# Designing a minibinder for a Vibrio chalcone isomerase domain-containing protein

Target sequence: MDMNKLMVIACLVWISSAANATQPSSNEWRGWATVGEAQLSMLFFDIYQSELLSPSGSYSVEQDVTPHPLALSITYQRDISQKQLLDATVDQWQKLGFNGTDTVLWADTLSTIFPDIEEGHNITYVTNGQQGQFFHADQASSSKLIGVIEDEAFNDAFLSIWLSPNTDYPKLRQGLIGNNR

Starting binder sequence: SREERKEEFRELLERLKKVIAEILKLSNGDIDKIFDDTESAADLAFFQIFILDEIEAAIDSEDDDEVDEYYDKYYDDMKEYGEFLEKKLKAAQ

This is the structural model for those sequences.
């Protein structure tokens, strides 16, 4: 074994490490325009403020309820556990009529992504229609990538919780898509 | 007293758990049959998922000031909500 073989191995290891680092989080959604904003309150509780963003700030349902690319940014107004986030998400998917096998798989995926949320923290979901990224921000600090979604069906199902015409939250939807400005 | 407030909350929590369980049983998974609007059904799901555990945690808190603050903020509204749910349950039976 000579020095040339060791250099090749070290370069391959470095290239592999750099290749893993080439899947960095994208922050370009921070420069996107606001489509709309909405407050979610349930009964006598304030839950979160939300914002829908797109590159142009426009939203159209002509071809797709979830037109891409989009970012949905949610700043929570109370502590929410991971279990509560997952249970609420699954409940909404069931109400929208998504297949139970799919929602179980999607919930399992989210169990590896969602944190416990403290009041003031943010979760942002960004998608180009094929892939999605979850970001988490504690307080006013910068966002951190916490998960990547490679499932196009998940992307549409997740955003449909807020954007479907059949959403449980029609007032929230109207604000998010820019109709209550 | 604080012990009376905790006891009132325990009684309210059990009342809420009971009426919610009966509504879910009667609906047989279709809660929209009990409520005449989507907002009320979503409110119940929210309350069940988030608030029942929060009430129980508040009752069990060793910080009596925390219990008193939670009671002063929410008890009357939760009692009113329980009465609303009991009316919906009765109407559906």
């Amino acid at each position: 074994m000579d020095m040339n073989k060791l250099m090749v191995i070290a370069c391959l290891v470095w290239i592999s490490s750099a290749a893993n680092a080439t899947q960095p989080s994208s922050n370009e959604w921070r420069g996107w325009a606001t489509v709309g904003e909405a407050q979610l309150s349930m009964l006598f509780f304030d839950i979160y403020q939300s914002e829908l963003l797109s590159p142009s700030g426009s939203y159209s349902v002509e071809q797709d309820v979830t037109p891409h690319p989009l970012a949905l940014s949610i700043t929570y107004q109370r502590d929410i556990s991971q279990k509560q986030l997952l249970d609420a998400t699954v409940d909404q998917w069931q109400k929208l009529g998504f297949n139970g096998t799919d929602t179980v798989l999607w919930a399992d995926t989210l169990s590896t992504i969602f944190p416990d949320i403290e009041e003031g923290h943010n979760i942002t979901y960004v998608t180009n229609g094929q892939q999605g990224q979850f970001f988490h921000a504690d307080q006013a600090s910068s966002s951190k990538l916490i998960g990547v979604i490679e499932d196009e069906a998940f992307n549409d199902a997740f955003l449909s919780i807020w954007l479907s015409p059949n959403t449980d939250y029609p007032k929230l939807r109207q604000g998010l898509i820019g109709n209550n400005r | 007293s604080r012990e009376e407030r905790k006891e009132e909350f325990r009684e309210l929590l059990e009342r809420l758990k009971k009426v919610i369980a009966e509504i879910l049983k009667l609906s047989n998974g279709d809660i929209d049959k009990i409520f005449d609007d989507t907002e009320s059904a979503a409110d119940l799901a929210f309350f069940q998922i988030f608030i029942l555990d929060e009430i129980e945690a508040a009752i069990d808190s060793e910080d009596d000031d925390e219990v008193d603050e939670y009671y002063d903020k929410y008890y009357d509204d939760m009692k009113e909500y329980g009465e609303f749910l009991e009316k919906k349950l009765k109407a559906a039976q």

All structures and binding changes described here are computed predictions, not experimental observations.

## Around the target's L43, F44 and F45

The first mutant changes the binder at F47→W, I51→W, Y74→E and D77→M, and is expected to be a weaker binder than the start. Originally F47 rests on target L43, I51 on target F45, Y74 on target F44 and F45, and D77 on target F44. The mutant cannot be placed reliably on the target. Two tryptophans may crowd this greasy patch, and glutamate is a poor partner for its rings.

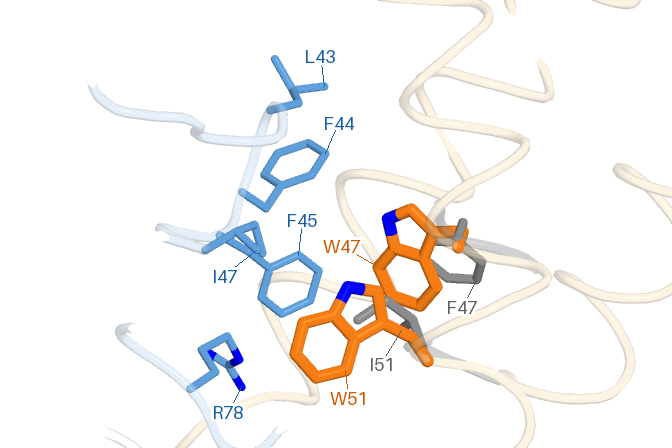
Binder changes I51→W and F47→W beside target L43, F44, F45, I47 and R78, with old side chains gray, new ones orange and target residues blue. Throughout, dashed lines are the polar contacts of just the one model drawn; the description keeps to bonds found in a majority of the models.

With I31→V, E39→D, D43→S and I49→H, the starting design is again expected to become a weaker binder. Binder I31 has no lasting contact, E39 grazes target K171, D43 lies against target L43, and I49 brushes target Q84, D87 and D91. The new binding mode is uncertain, and these mostly light contacts do not explain the loss.

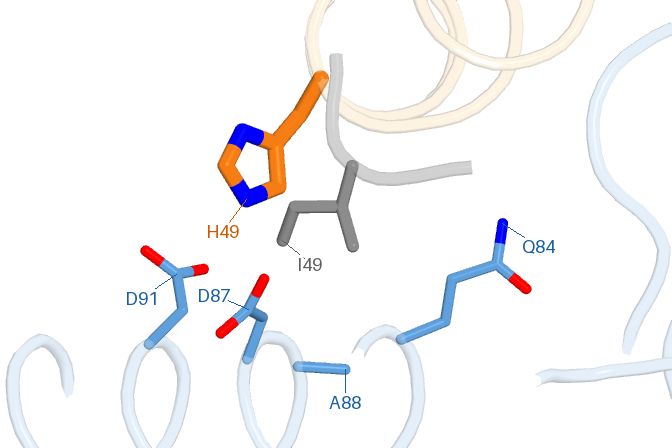
Binder change I49→H near target Q84, D87, A88 and D91.

Combining D43→F, A45→R, D60→N and M78→L gives what is expected to be a stronger binder than the start. On helix 2, the binder's new F43 covers target M42, L43 and F45, where aspartate reached only L43. Binder R45 forms salt bridges with target D91 and D168, which alanine could not, although it also lies against the positively charged K95. On helix 3, L78 adds target F45 to methionine's contact with F44, while N60 stays clear of the target.

Elsewhere, binder I49 gains packing on target A88 and a backbone hydrogen bond to Q84, while binder F46 loses target F45 and binder F47 loses target L43. A ring on the hydrophobic patch and a positive charge between two acids are both plausible sources of the gain. All four changes carry forward.

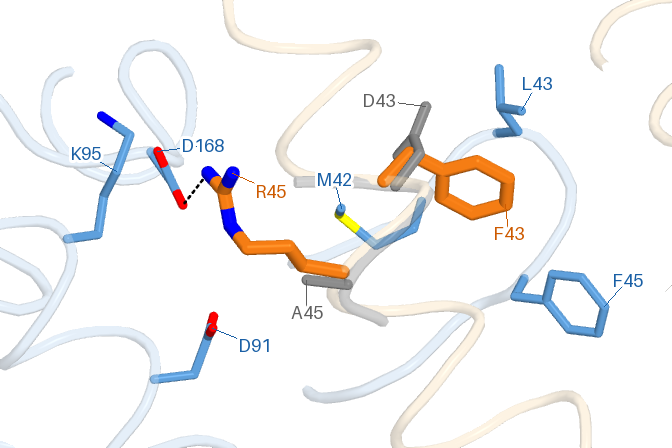
Binder changes D43→F and A45→R with target M42, L43, F45, D91, K95 and D168.

## Near the target's Q84, P170 and F44

The next mutant adds I31→P, T38→L and F50→V, and is expected to be a much stronger binder than the best design so far. Threonine 38 only skims target D168, whereas leucine settles against both D168 and P170, whose ring suits a nonpolar neighbor. Valine 50 keeps only target Q84 of the I80, Q84 and A88 that phenylalanine covered. Binder D53 now hydrogen-bonds to Q84, and I49's backbone bond to it disappears. P31, in a loop, makes no steady contact. The smaller valine may let helix 2 seat better, though no change is tested alone. All three are kept.

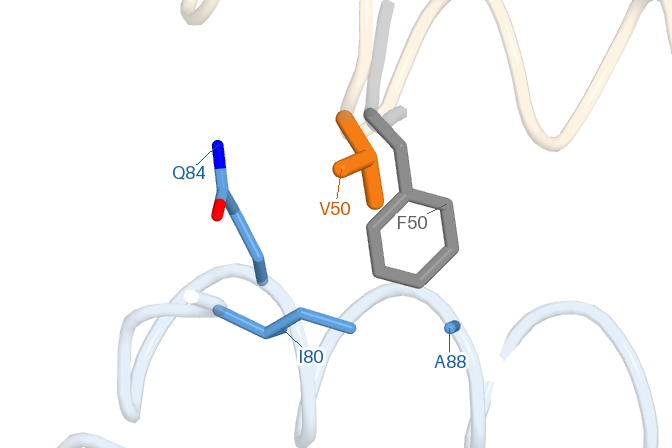
Binder change F50→V with target I80, Q84 and A88.

A stronger binder is also expected from F9→L, I20→A, N28→G and D77→G. Binder positions 9 and 20, in helix 1, and 28, in a loop, stay off the target before and after. Aspartate 77 presses on target F44, which glycine hardly reaches. Removing a charge from beside that ring may help, but the contacts offer little explanation. This mutant becomes the best design so far.

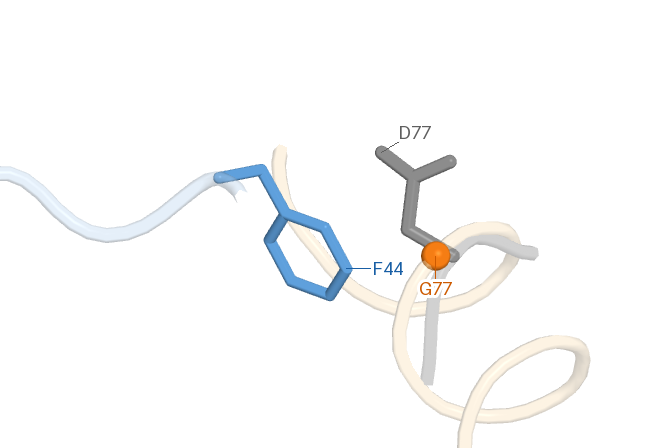
Binder change D77→G beside target F44.

## Along the target's K95 and D168 to K171

With D32→E, L38→F and Y81→K, the design is expected to be a much weaker binder. Binder E32 keeps aspartate's salt bridge to target K95 and packs against it, but also approaches the like-charged D168. F38 retains target P170 and gives up D168, while K81 touches target L43 as tyrosine did. Binder A42 shifts from target D168 to M42, and binder F46 regains target F45, but binder F43 loses target M42 and L43. Charge repulsion and that lost packing may account for the drop.

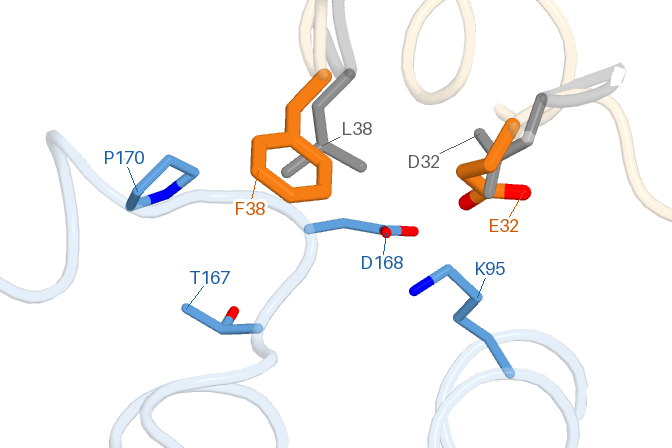
Binder changes L38→F and D32→E with target K95, T167, D168 and P170.

The mutant carrying E39→D, F43→V, I49→Y and Y74→Q is expected to be a far weaker binder than the best design so far. In that design, binder E39 pairs with target K171, I49 packs against target Q84, D87, A88 and D91, and Y74 hydrogen-bonds to target R78. F43 and Y74 also cover the hydrophobic patch. No dependable arrangement emerges for the mutant, perhaps because two rings leave the patch while a bulky one enters beside the target's helix.

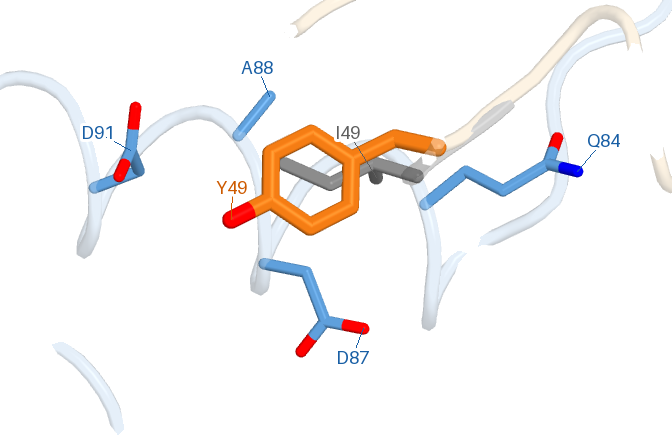
Binder change I49→Y against target Q84, D87, A88 and D91.

E39→Q, A42→E and F46→I are likewise expected to yield a much weaker binder. The mutant's position on the target is unresolved, so only the old contacts offer clues. Glutamine lacks the charge that pairs binder E39 with target K171. Glutamate puts an acid where binder A42 touches the acidic target D168, and isoleucine may not span target M42 and I47 as F46 does.

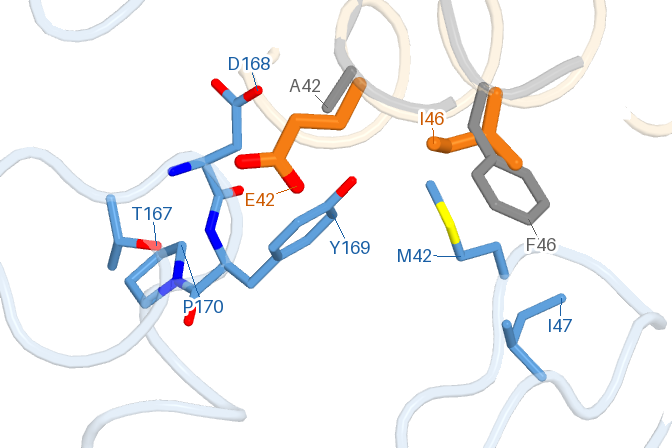
Binder changes A42→E and F46→I, laid onto the earlier design's pose, with target M42, I47 and T167 to P170.

Changing D32→W, L38→Y, I49→Q and E54→D also makes for a far weaker expected binder. Binder W32 hydrogen-bonds to target D168 in place of aspartate's salt bridge with K95. Y38 lies on target M42 and Y169 instead of D168 and P170, and Q49 trades isoleucine's broad packing for a hydrogen bond to target D91. D54 preserves the salt bridge to target R78, but binder Y74 loses its bond to that arginine, and binder R45 no longer leans on target K95. The new contacts apparently do not repay the lost ones.

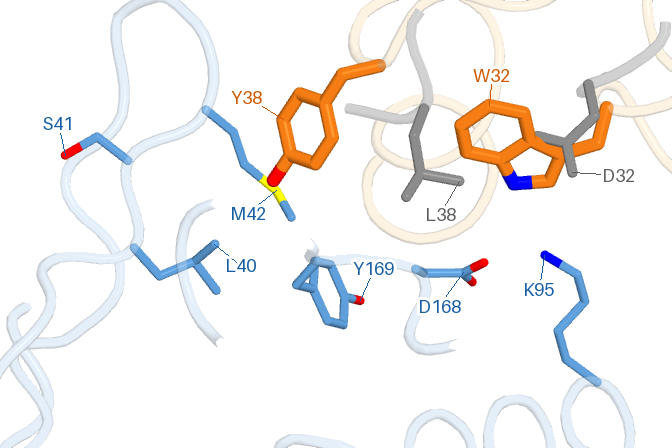
Binder changes L38→Y and D32→W, with the old binder laid onto the new pose, near target L40 to M42, K95, D168 and Y169.

## Across the target's strands and its D91 helix

A much weaker binder is expected from A42→I, F46→A, I49→N and L78→Q, and the predicted complex is unreliable. Three changes remove hydrophobic bulk or add polarity: binder F46 covers target M42 and I47, I49 lies along the target's helix, and binder L78 meets target F44 and F45. Isoleucine may also be too large where alanine abuts target D168.

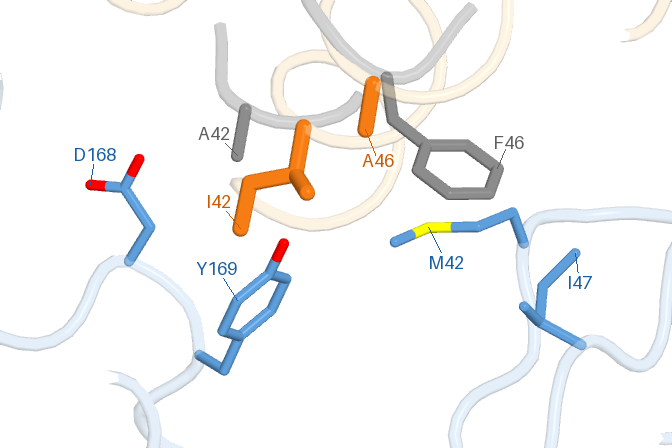
Binder changes A42→I and F46→A with target M42, I47, D168 and Y169.

The combination D32→A, R45→L, E54→A and L78→F is expected to be a much weaker binder too, with no clear placement. It removes the charges that link binder D32 to target K95, R45 to target D91 and D168, and E54 to target R78, a likely cost. Whether phenylalanine could replace leucine against target F44 and F45 remains open.

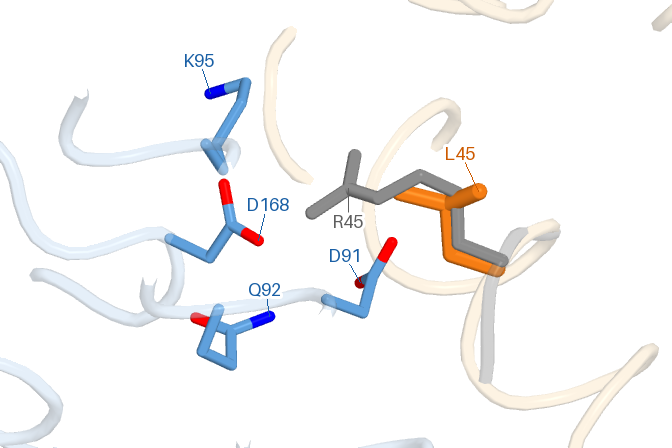
Binder change R45→L, laid onto the earlier design's pose, with target D91, Q92, K95 and D168.

For E39→G, R45→Y, I49→L and E54→D, the expectation is again a far weaker binder. Glycine and tyrosine cannot form the salt bridges that binder E39 makes with target K171 and R45 with target D91 and D168. The changes at I49, facing target A88, and E54, facing target R78, are chemically milder, but without a trustworthy structure their share is unknown.

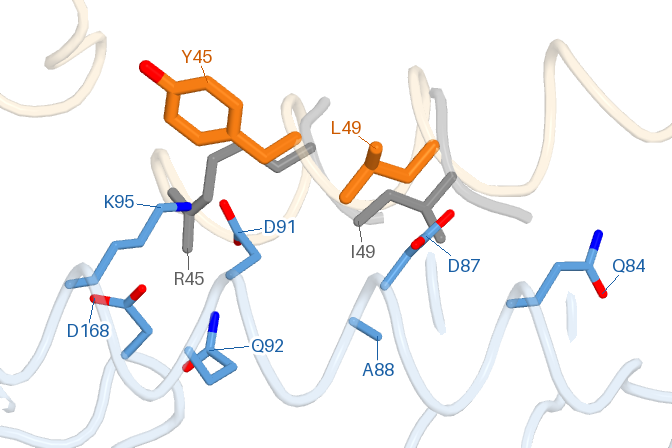
Binder changes I49→L and R45→Y with target Q84, D87, A88, D91, Q92, K95 and D168.

Applying F43→D, R45→S, V50→F and K73→E produces what is expected to be a much weaker binder. Binder D43 keeps only target M42 of phenylalanine's three partners, and S45 offers a hydrogen bond to target K95 instead of arginine's salt bridges. F50 recovers target I80 and A88, and both it and I49 make backbone hydrogen bonds to Q84. Position 73 stays off the target. Meanwhile binder D32 loses target K95 and L38 loses P170. Wider contact at position 50 evidently does not offset these losses.

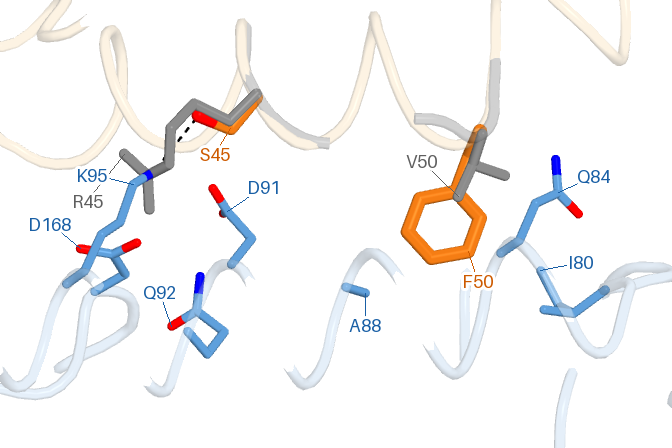
Binder changes R45→S and V50→F with target I80, Q84, A88, D91, Q92, K95 and D168.

## The target's K171, R78 and hydrophobic patch

The mutant with E39→V, I51→A, E54→F and G77→A is expected to be a far weaker binder, and how it would dock is unclear. Nonpolar side chains replace the binder's acids facing target K171 and R78, probably leaving those charges unpaired. Alanine 51 offers target F45 less surface than isoleucine, while alanine 77 adds only a methyl group near target F44.

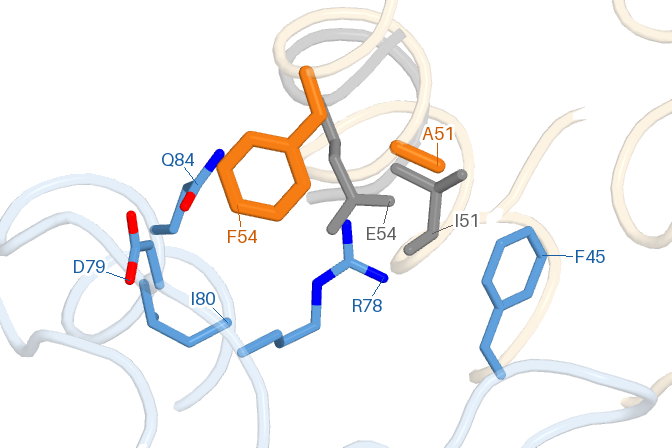
Binder changes E54→F and I51→A with target F45, R78, D79, I80 and Q84.

E39→K, F43→V, R45→F and E54→Q together give a much weaker expected binder, again without a credible placement. Lysine could repel target K171, which glutamate attracts. Phenylalanine 45 and glutamine 54 cannot keep the salt bridges to target D91, D168 and R78, and valine 43 probably covers less of target M42, L43 and F45 than the ring does.

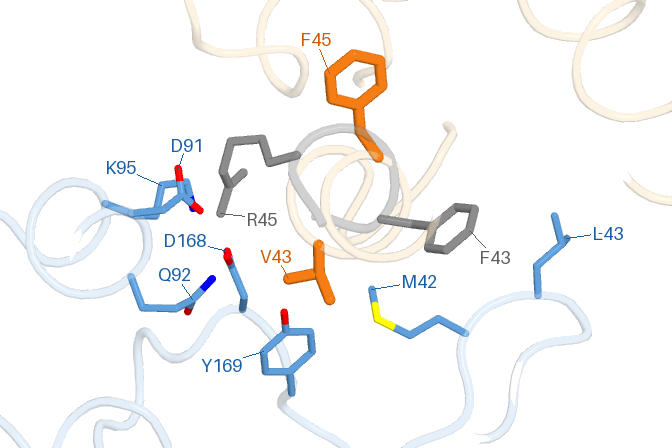
Binder changes R45→F and F43→V, laid onto the earlier design's pose, with target M42, L43, D91, Q92, K95, D168 and Y169.

## What the target wants from a binder

The best design overall carries F9→L, I20→A, N28→G, I31→P, T38→L, D43→F, A45→R, F50→V, D60→N, D77→G and M78→L. It is expected to be a much stronger binder than the start, and its interface is predicted with confidence.

Final binder sequence: SREERKEELRELLERLKKVAAEILKLSGGDPDKIFDDLESAAFLRFFQIVILDEIEAAINSEDDDEVDEYYDKYYDGLKEYGEFLEKKLKAAQ

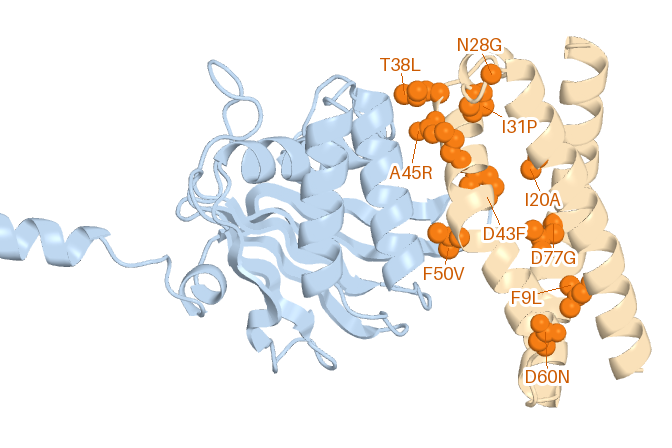
The final complex, with the target pale blue, the binder pale orange and side chains that differ from the start as orange spheres.

Because changes came in groups, these preferences are inferences. The predictions favor hydrophobic and aromatic cover over the target's M42, L43, F44, F45 and I47, supplied by binder F43, F46 and I51 on helix 2 and Y74, L78 and Y81 on helix 3. They favor aliphatic side chains nearby: leucine 38 on target P170, a small alanine 42 by target D168, and isoleucine 49 and valine 50 along the target's Q84 helix, where binder D53 adds a hydrogen bond.

Around this packing, the predictions favor matched charges: binder R45 between target D91 and D168, and binder acids at 32, 39 and 54 facing target K95, K171 and R78. They disfavor removing or reversing those charges, bringing acids toward target D168, shrinking the binder's rings at 43 and 46, and placing aromatic or polar side chains at 38 and 49.